Editing a nanobody against a Planctomycetota plasmid stabilization protein

The target was a plasmid stabilization protein from Planctomycetota, or possibly one domain of it.

Target sequence: MTYTVVWKPAAEDELARMWTDAADRAAVTAAANDIDRLLGSSPHDQGESRSGAVRVMFLHPLGVFFHTEDEDRIVSVLRVWRVT

Starting nanobody sequence: QVQLQESGGGLVQAGGSLRLSCAASGRTSDIVRMGWFRQAPGKEREFVAAISLFFTFTNYADSVKGRFTISRDNAKNTVYLQMNSLKPEDTAVYYCAARVLGEPEDYYRYWGQGTQVTVSS

In silico complex, binder last:
């Protein structure tokens, strides 16, 4: 069963800026694409609960906050950052 | 500063296929997402599909899922929309649009002139 993954504008912009400045662009790209794929297929198997319905997931070199709406089958990626 | 040029529209029979292209030129380095919208006469413009230009993220309107596929060729700064199993209700002017870095919400700053797709029964 699949979810529609939506990268919110803030997360999309954070990714684009990070990629533009990255020495390791291939790693950033691979991690972002894998996060998108994993959240689309099995979001409840990813990451850990935070406050409320927001979950956090790490896939080096990235971390993301995301929220899942099971009724609509939507996963929203709210923020993304580089994990040092 | 960015120009978008659509091509590939035309007349096709129901059940047929078309491939639209959108070439971006100018200051394209800040484009983060490109997409397709469509507007039939007397109706509101509606979202069709979008693709991220740095990653493999794609999104589709429910009405086209499984029939349309968006793709990109970064070397050519070009986005494609493969439209299969076309229906008369797909008849519309199709517009290419681009979102640039730093713009709020789902705002698309740049738009093409549009290309007509007509699906006859």
């Amino acid at each position: 069963m699949t979810y529609t993954v939506v990268w919110k504008p803030a997360a999309e912009d954070e990714l684009a800026r990070m990629w533009t400045d990255a020495a390791d662009r291939a790693a950033v790209t691979a991690a972002a694409n894998d996060i998108d794929r994993l959240l689309g297929s099995s979001p409840h198997d990813q990451g850990e609960s935070r406050s409320g319905a927001v979950r956090v997931m790490f896939l080096h070199p990235l971390g993301v906050f995301f929220h899942t709406e099971d009724e609509d089958r939507i996963v929203s990626v709210l923020r993304v950052w580089r994990v040092t | 500063q960015v120009q978008l040029q659509e091509s590939g529209g035309g007349l096709v029979q129901a059940g047929g296929s078309l491939r639209l292209s959108c070439a971006a030129s100018g200051r394209t380095s800040d484009i983060v997402r490109m997409g397709w919208f469509r507007q039939a006469p007397g109706k509101e413009r509606e979202f069709v599909a979008a693709i991220s230009l740095f990653f493999t993220f794609t999104n589709y309107a429910d009405s086209v899922k499984g029939r349309f596929t968006i793709s990109r060729d970064n070397a050519k700064n070009t986005v494609y929309l493969q439209m299969n199993s076309l229906k008369p209700e797909d008849t519309a002017v199709y517009y290419c649009a681009a979102r640039v870095l730093g713009e709020p919400e789902d705002y698309y700053r740049y738009w093409g002139q549009g290309t007509q797709v007509t699906v006859s029964s």

All structures and binding outcomes described here were predicted by computation, and none was measured.

The first design changed the nanobody's Arg33 to His (residues are numbered sequentially along each chain). Arg33, in CDR1, lay against the target's Glu12 and formed a salt bridge with it. The edit was predicted to weaken binding greatly, and the starting sequence remained the parent. No reliable bound structure emerged. Histidine is shorter than arginine and mostly uncharged at neutral pH, so it probably could not sustain the salt bridge.

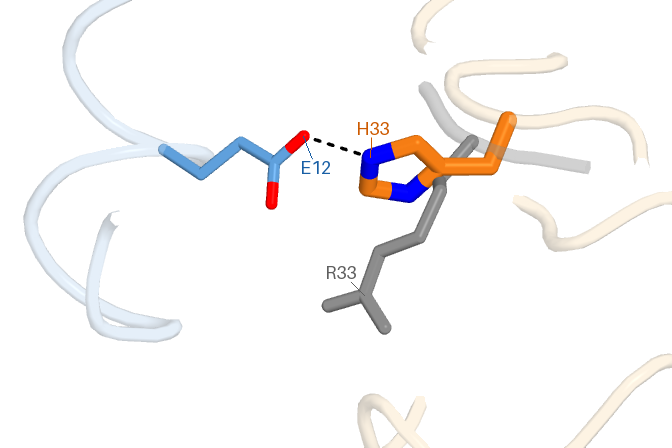
Arg33 to His beside target Glu12, with the old side chain in gray, the new one in orange and target residues in blue. The close-ups each come from a single predicted structure, whose polar contacts are dashed; some don't hold up in repeat predictions, and the text doesn't count them.

The second design combined Phe54 to Leu in CDR2 with Glu103 to Asp in CDR3. Phe54 rested on the target's Ala16 and Trp19, while Glu103 only grazed target Asp13. The pair outperformed the parent sequence in silico, and both edits were carried forward. Leu54 kept the same partners, and Asp103 brushed target Pro9 and Asp13. Leucine may have fitted that nonpolar patch more comfortably, but the gain could not be assigned to either edit.

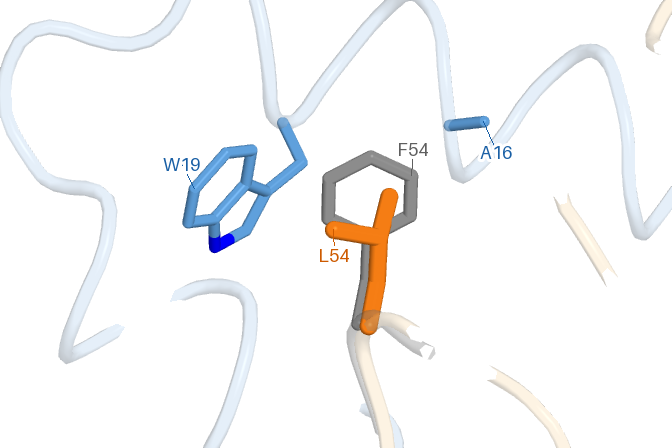
Phe54 to Leu, with target Ala16 and Trp19.

Next came Leu101 to Ile in CDR3, where the leucine lay against Asp13 and Arg17 on a target helix. This edit was expected to help, and it joined the parent sequence. Ile101 touched the same residues, so the contacts did not explain the gain. Isoleucine branches closer to the backbone and may have steadied the loop.

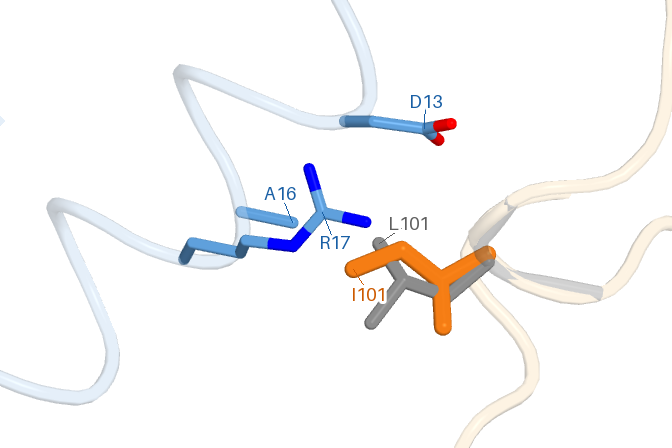
Leu101 to Ile, with target Asp13, Ala16 and Arg17.

The fourth design paired Thr56 to His with Ile101 to Tyr. Thr56, in CDR2, sat against the target's Asn33 and hydrogen-bonded to it through both backbone and side chain; Ile101 met target Asp13 and Arg17. Together the edits were predicted to weaken binding, and neither was kept. His56 still touched Asn33 and held the backbone bond, but the side-chain bond was gone. Tyr101 kept the isoleucine's partners. The lost bond was a plausible cause, although the bulk of tyrosine could also have mattered.

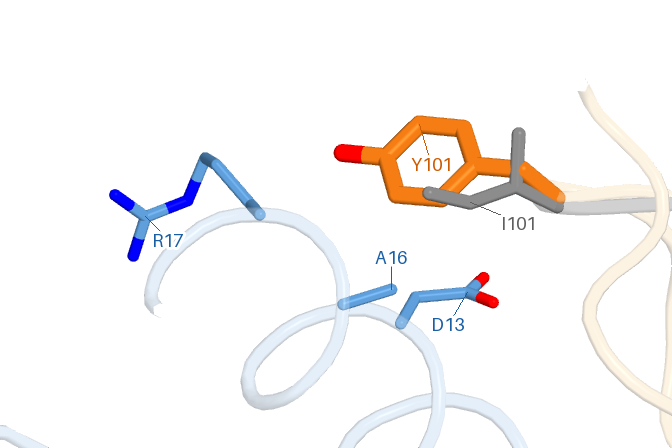
Ile101 to Tyr, with target Asp13, Ala16 and Arg17.

In the fifth design, the edit was Leu54 to Ser, at the residue covering the target's Ala16 and Trp19. It underperformed the parent sequence in silico and was dropped. Ser54 lost Ala16 and made only glancing contact with target Trp19 and Thr29. A small, polar side chain probably left exposed the nonpolar surface that both phenylalanine and leucine had covered.

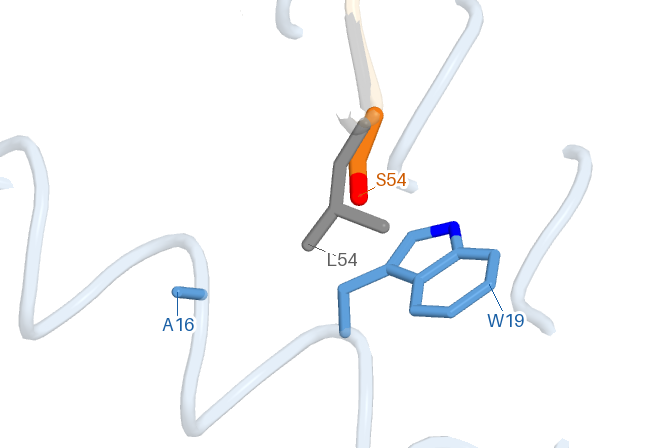
Leu54 to Ser, with target Ala16 and Trp19.

Ile101 to Lys then altered the nanobody residue lying against target Asp13 and Arg17. The change was expected to hurt, so isoleucine stayed. Lys101 still touched Asp13, though without a salt bridge, and it lost Arg17. A positive charge might seem a natural match for aspartate, but here the neighboring arginine may have repelled it. An uncharged side chain could rest against both.

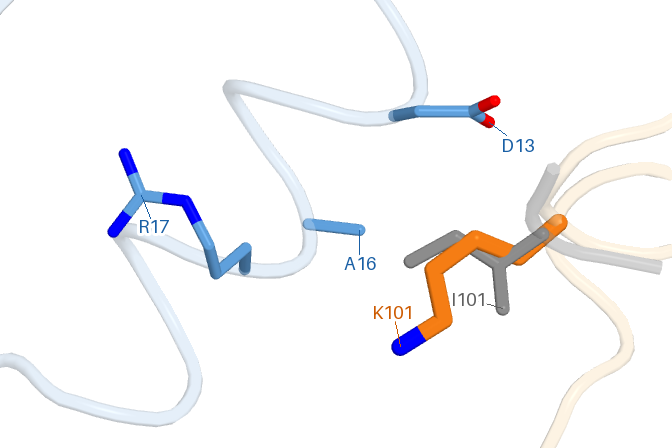
Ile101 to Lys, with target Asp13, Ala16 and Arg17.

The seventh design changed Leu53 to Val, at a CDR2 position with no consistent target contact. It was predicted to strengthen binding and became the parent sequence, now carrying Val53, Leu54, Ile101 and Asp103. Val53 also stayed clear of the target. Any benefit was presumably indirect, perhaps through the shape of the loop that presented the binder's residues 54 to 57.

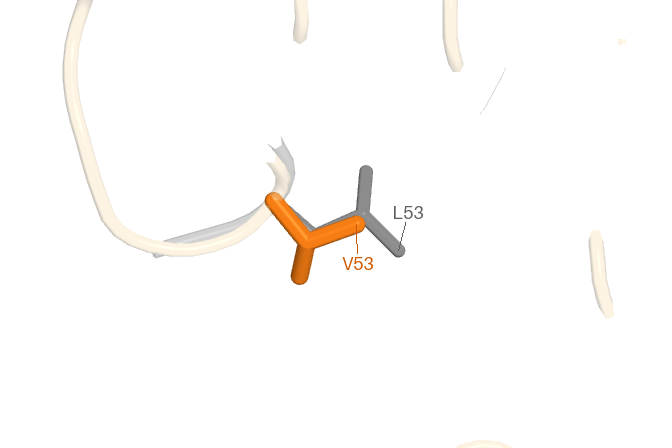
Leu53 to Val, with no target residue near enough to be drawn.

The eighth design made two edits in CDR2, Phe57 to Leu and Asn59 to Phe. Phe57 nestled among the target's Trp7, Leu15, Ala32 and Asp36, and Asn59 hydrogen-bonded to the backbone of Val5 in a target strand. The combination severely underperformed in silico and was discarded. The complex could not be modelled with confidence. Leucine offers less surface than an aromatic ring, and a phenylalanine side chain cannot make asparagine's hydrogen bond, so either edit could have been responsible.

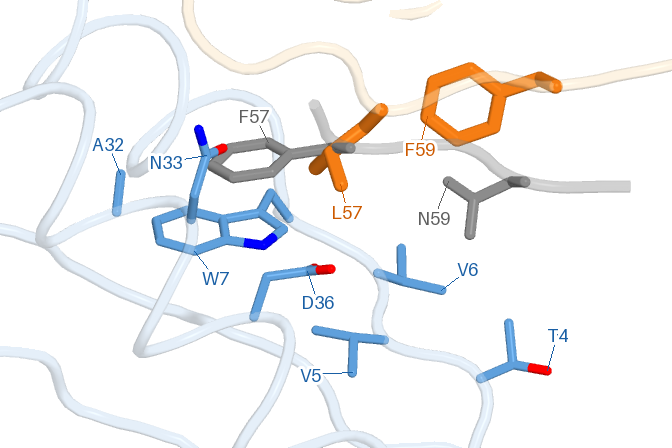
Phe57 to Leu and Asn59 to Phe, with target Thr4, Val5, Val6, Trp7, Ala32, Asn33 and Asp36.

Arg33 to Leu returned to the nanobody's salt bridge with target Glu12. The predicted weakening was large, and arginine was retained. Leu33 scarcely reached Glu12, and other contacts disappeared too: binder Val32 with target Glu12, binder Arg99 with target Pro9, and the hydrogen bond from binder Asn59 to the target's Val5 backbone. Taken with the histidine result, this suggested that a long, positive side chain here helped seat the wider interface.

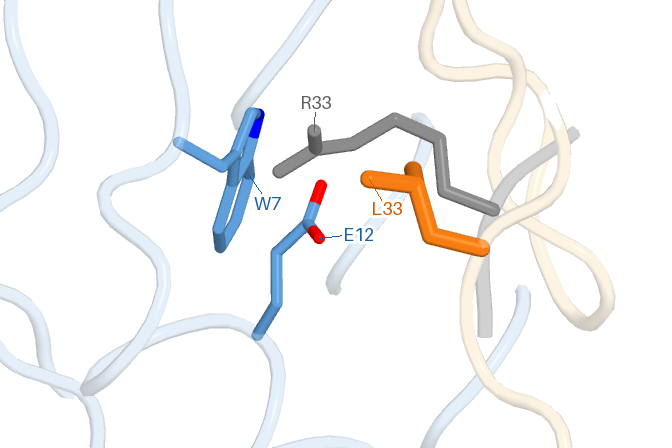
Arg33 to Leu, with target Trp7 and Glu12.

The tenth design changed Phe57 to Met, replacing the ring that contacted target Trp7, Leu15, Ala32 and Asp36. This was expected to hurt badly and was not adopted. Met57 reached Trp7, Ala32 and Asp36 but missed Leu15. Although methionine is also hydrophobic, its slender, flexible chain probably filled the site less completely than a flat ring.

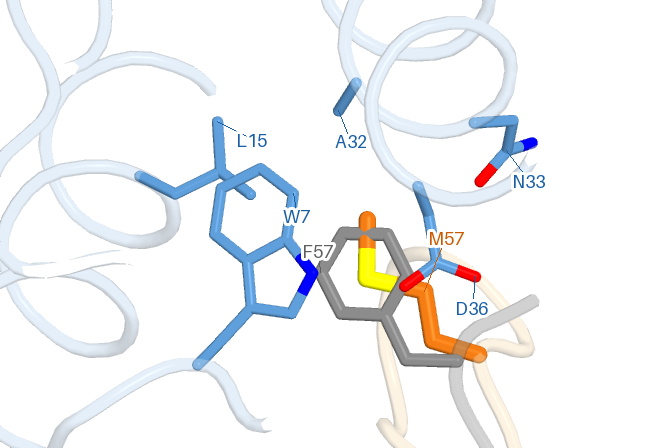
Phe57 to Met, with target Trp7, Leu15, Ala32, Asn33 and Asp36.

Phe55 to Leu addressed another CDR2 ring, one that lay against Leu15, Trp19, Thr29 and Ala32 on the target's helices. In silico, the design underperformed by a wide margin, and Phe55 stayed. No dependable binding arrangement was found. Leucine may have been too small to span this broad, mostly nonpolar surface, even though the same substitution had been accommodated next door at position 54.

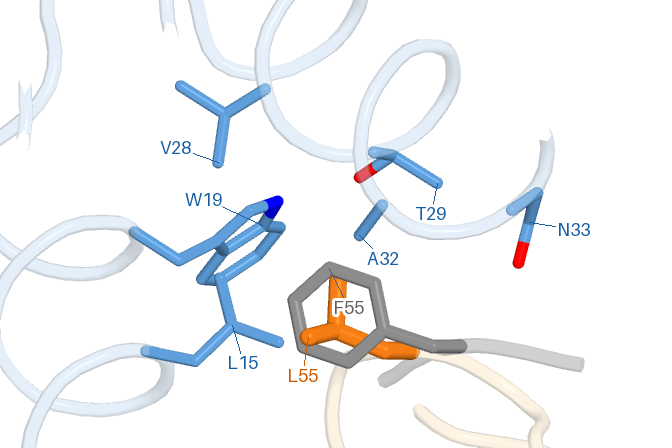
Phe55 to Leu, with target Leu15, Trp19, Val28, Thr29, Ala32 and Asn33.

The twelfth design changed Glu105 to Lys in CDR3. In the parent sequence, Glu105 formed a salt bridge with Lys8 in a target loop and leaned on target Pro9. Binding was predicted to weaken sharply, so the edit was set aside. Lys105 still touched Pro9 but brought its positive charge close to that of Lys8. Turning an attraction into a repulsion was the likely cause.

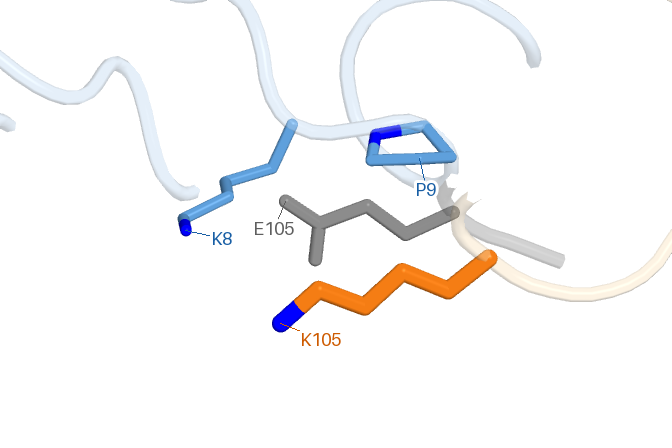
Glu105 to Lys, with target Lys8 and Pro9.

Arg99 to Phe followed, also in CDR3. The arginine lay along the target's Pro9 and formed salt bridges with its Glu12 and Asp13. The edit was expected to hurt substantially and was not carried forward. It yielded no trustworthy model of the complex. A phenyl ring could in principle rest on proline, but it has no charge to offer the acidic residues, and losing that pairing probably mattered more.

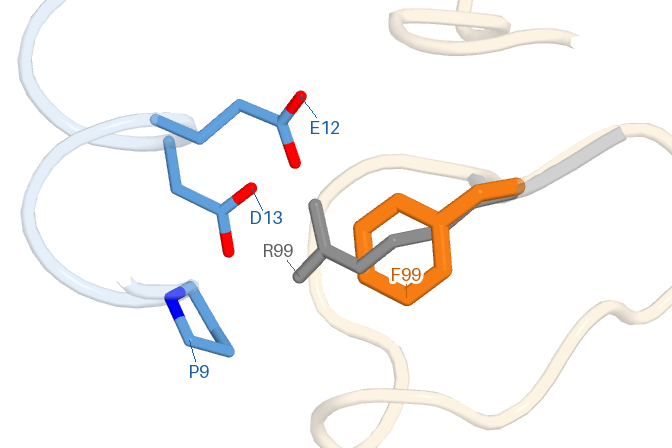
Arg99 to Phe, with the variant overlaid on the parent's pose beside target Pro9, Glu12 and Asp13.

In the fourteenth design, the edit was Val32 to Asp, at a CDR1 residue that pressed against target Glu12. It greatly underperformed the parent sequence in silico, and valine was kept. The nanobody could not be placed on the target with confidence. Aspartate would have replaced a nonpolar contact with a negative charge near the target's Glu12 and Asp13, probably an unfavorable exchange.

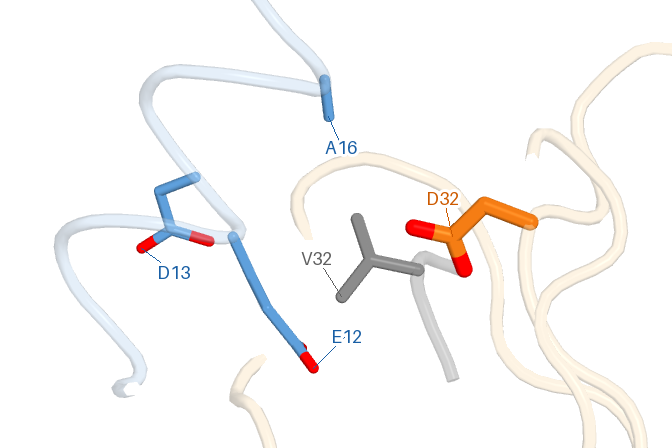
Val32 to Asp, with target Glu12, Asp13 and Ala16.

Asp103 to Ser changed a CDR3 residue that only skimmed the target's Pro9 in the current parent. Predicted binding was essentially unchanged, and Asp103 was left in place. Ser103 made faint contact with target Pro9 and Asp13. The position appeared peripheral, with little need for a charge. That hinted that Leu54 had supplied the gain in the second design, though it did not establish it.

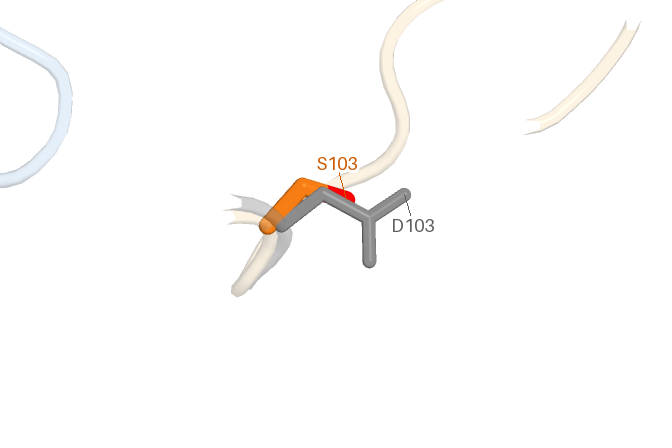
Asp103 to Ser, with no target residue near enough to be drawn.

The sixteenth design made Phe57 to Leu on its own, again replacing the ring among target Trp7, Leu15, Ala32 and Asp36. The edit was predicted to weaken binding considerably, and the parent sequence stood. Leu57 held Trp7 and Asp36 but lost Leu15 and Ala32, and the binder's Thr56 no longer sat snugly against target Asn33. Both leucine and methionine had missed Leu15, suggesting that the ring was needed to fill the site. This edit alone could have accounted for the eighth design's outcome, leaving the effect of Asn59 to Phe unknown.

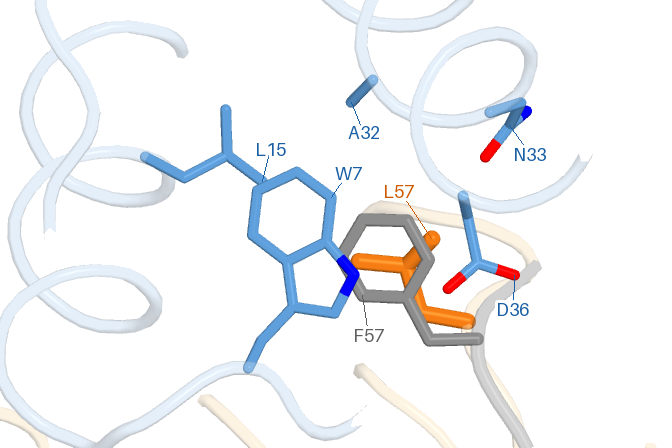
Phe57 to Leu, with target Trp7, Leu15, Ala32, Asn33 and Asp36.

Val32 to Thr exchanged a methyl group for a hydroxyl on the nanobody side chain touching target Glu12. It was expected to hurt a great deal and was not kept. Thr32 still lay against Glu12, so the contacts did not account for the loss. Since both aspartate and threonine fared poorly, the position may have needed a nonpolar side chain, perhaps because a partly buried polar group is costly.

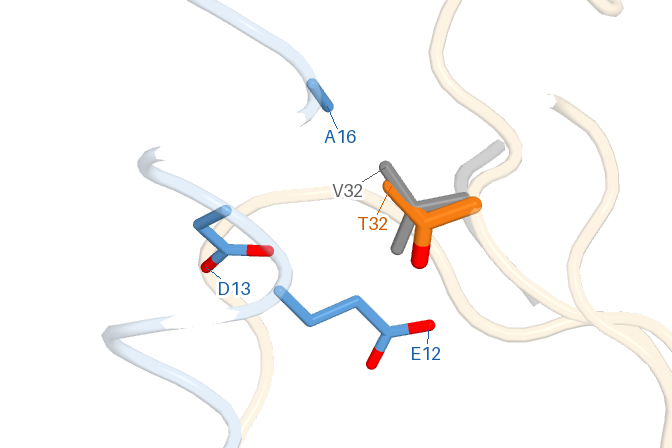
Val32 to Thr, with target Glu12, Asp13 and Ala16.

The best design overall was the seventh, which combined Leu53 to Val, Phe54 to Leu, Leu101 to Ile and Glu103 to Asp. It far outperformed the starting nanobody in silico, and its interface was predicted with confidence.

Final nanobody sequence: QVQLQESGGGLVQAGGSLRLSCAASGRTSDIVRMGWFRQAPGKEREFVAAISVLFTFTNYADSVKGRFTISRDNAKNTVYLQMNSLKPEDTAVYYCAARVIGDPEDYYRYWGQGTQVTVSS

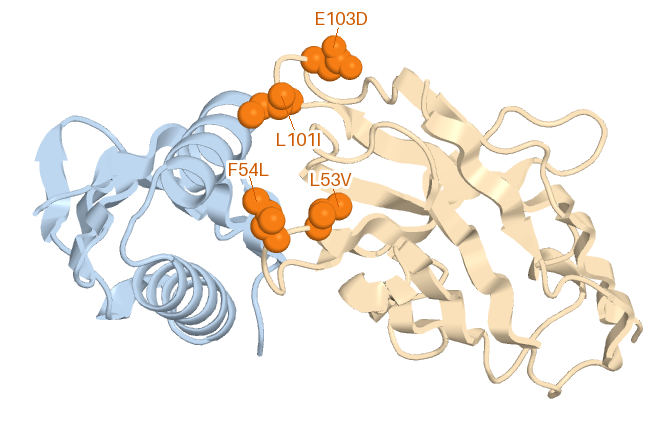
The whole final complex, with the target in pale blue, the nanobody in pale orange and the side chains that differ from the start as orange spheres.

Against this target, the predictions favored a binder that covered a nonpolar surface with CDR2 and matched the nearby charges with CDR1 and CDR3. The binder's Phe55 and Phe57 supplied rings for the surface around target Trp7, Leu15, Trp19 and Ala32, and nonaromatic replacements were costly. Binder Arg33 and Arg99 paired with the acidic patch of target Glu12 and Asp13, while binder Glu105 paired with target Lys8. Nonpolar side chains were preferred at binder position 32 (valine, against Glu12), position 54 (leucine, against Ala16 and Trp19) and position 101 (isoleucine, against Asp13 and Arg17).

Hydrogen bonds completed the modelled interface, from binder Thr56 to target Asn33, Asn59 to the target's Val5 backbone, Gly102 to target Asp13, and framework Lys65 to target Thr4, although none was tested in isolation. Valine was favored at binder position 53 without touching the target, and position 103 accepted aspartate or serine about equally. The predictions argued against removing either arginine or either phenylalanine, placing a positive charge beside target Lys8 or Arg17, and putting polar side chains at binder positions 32 and 54.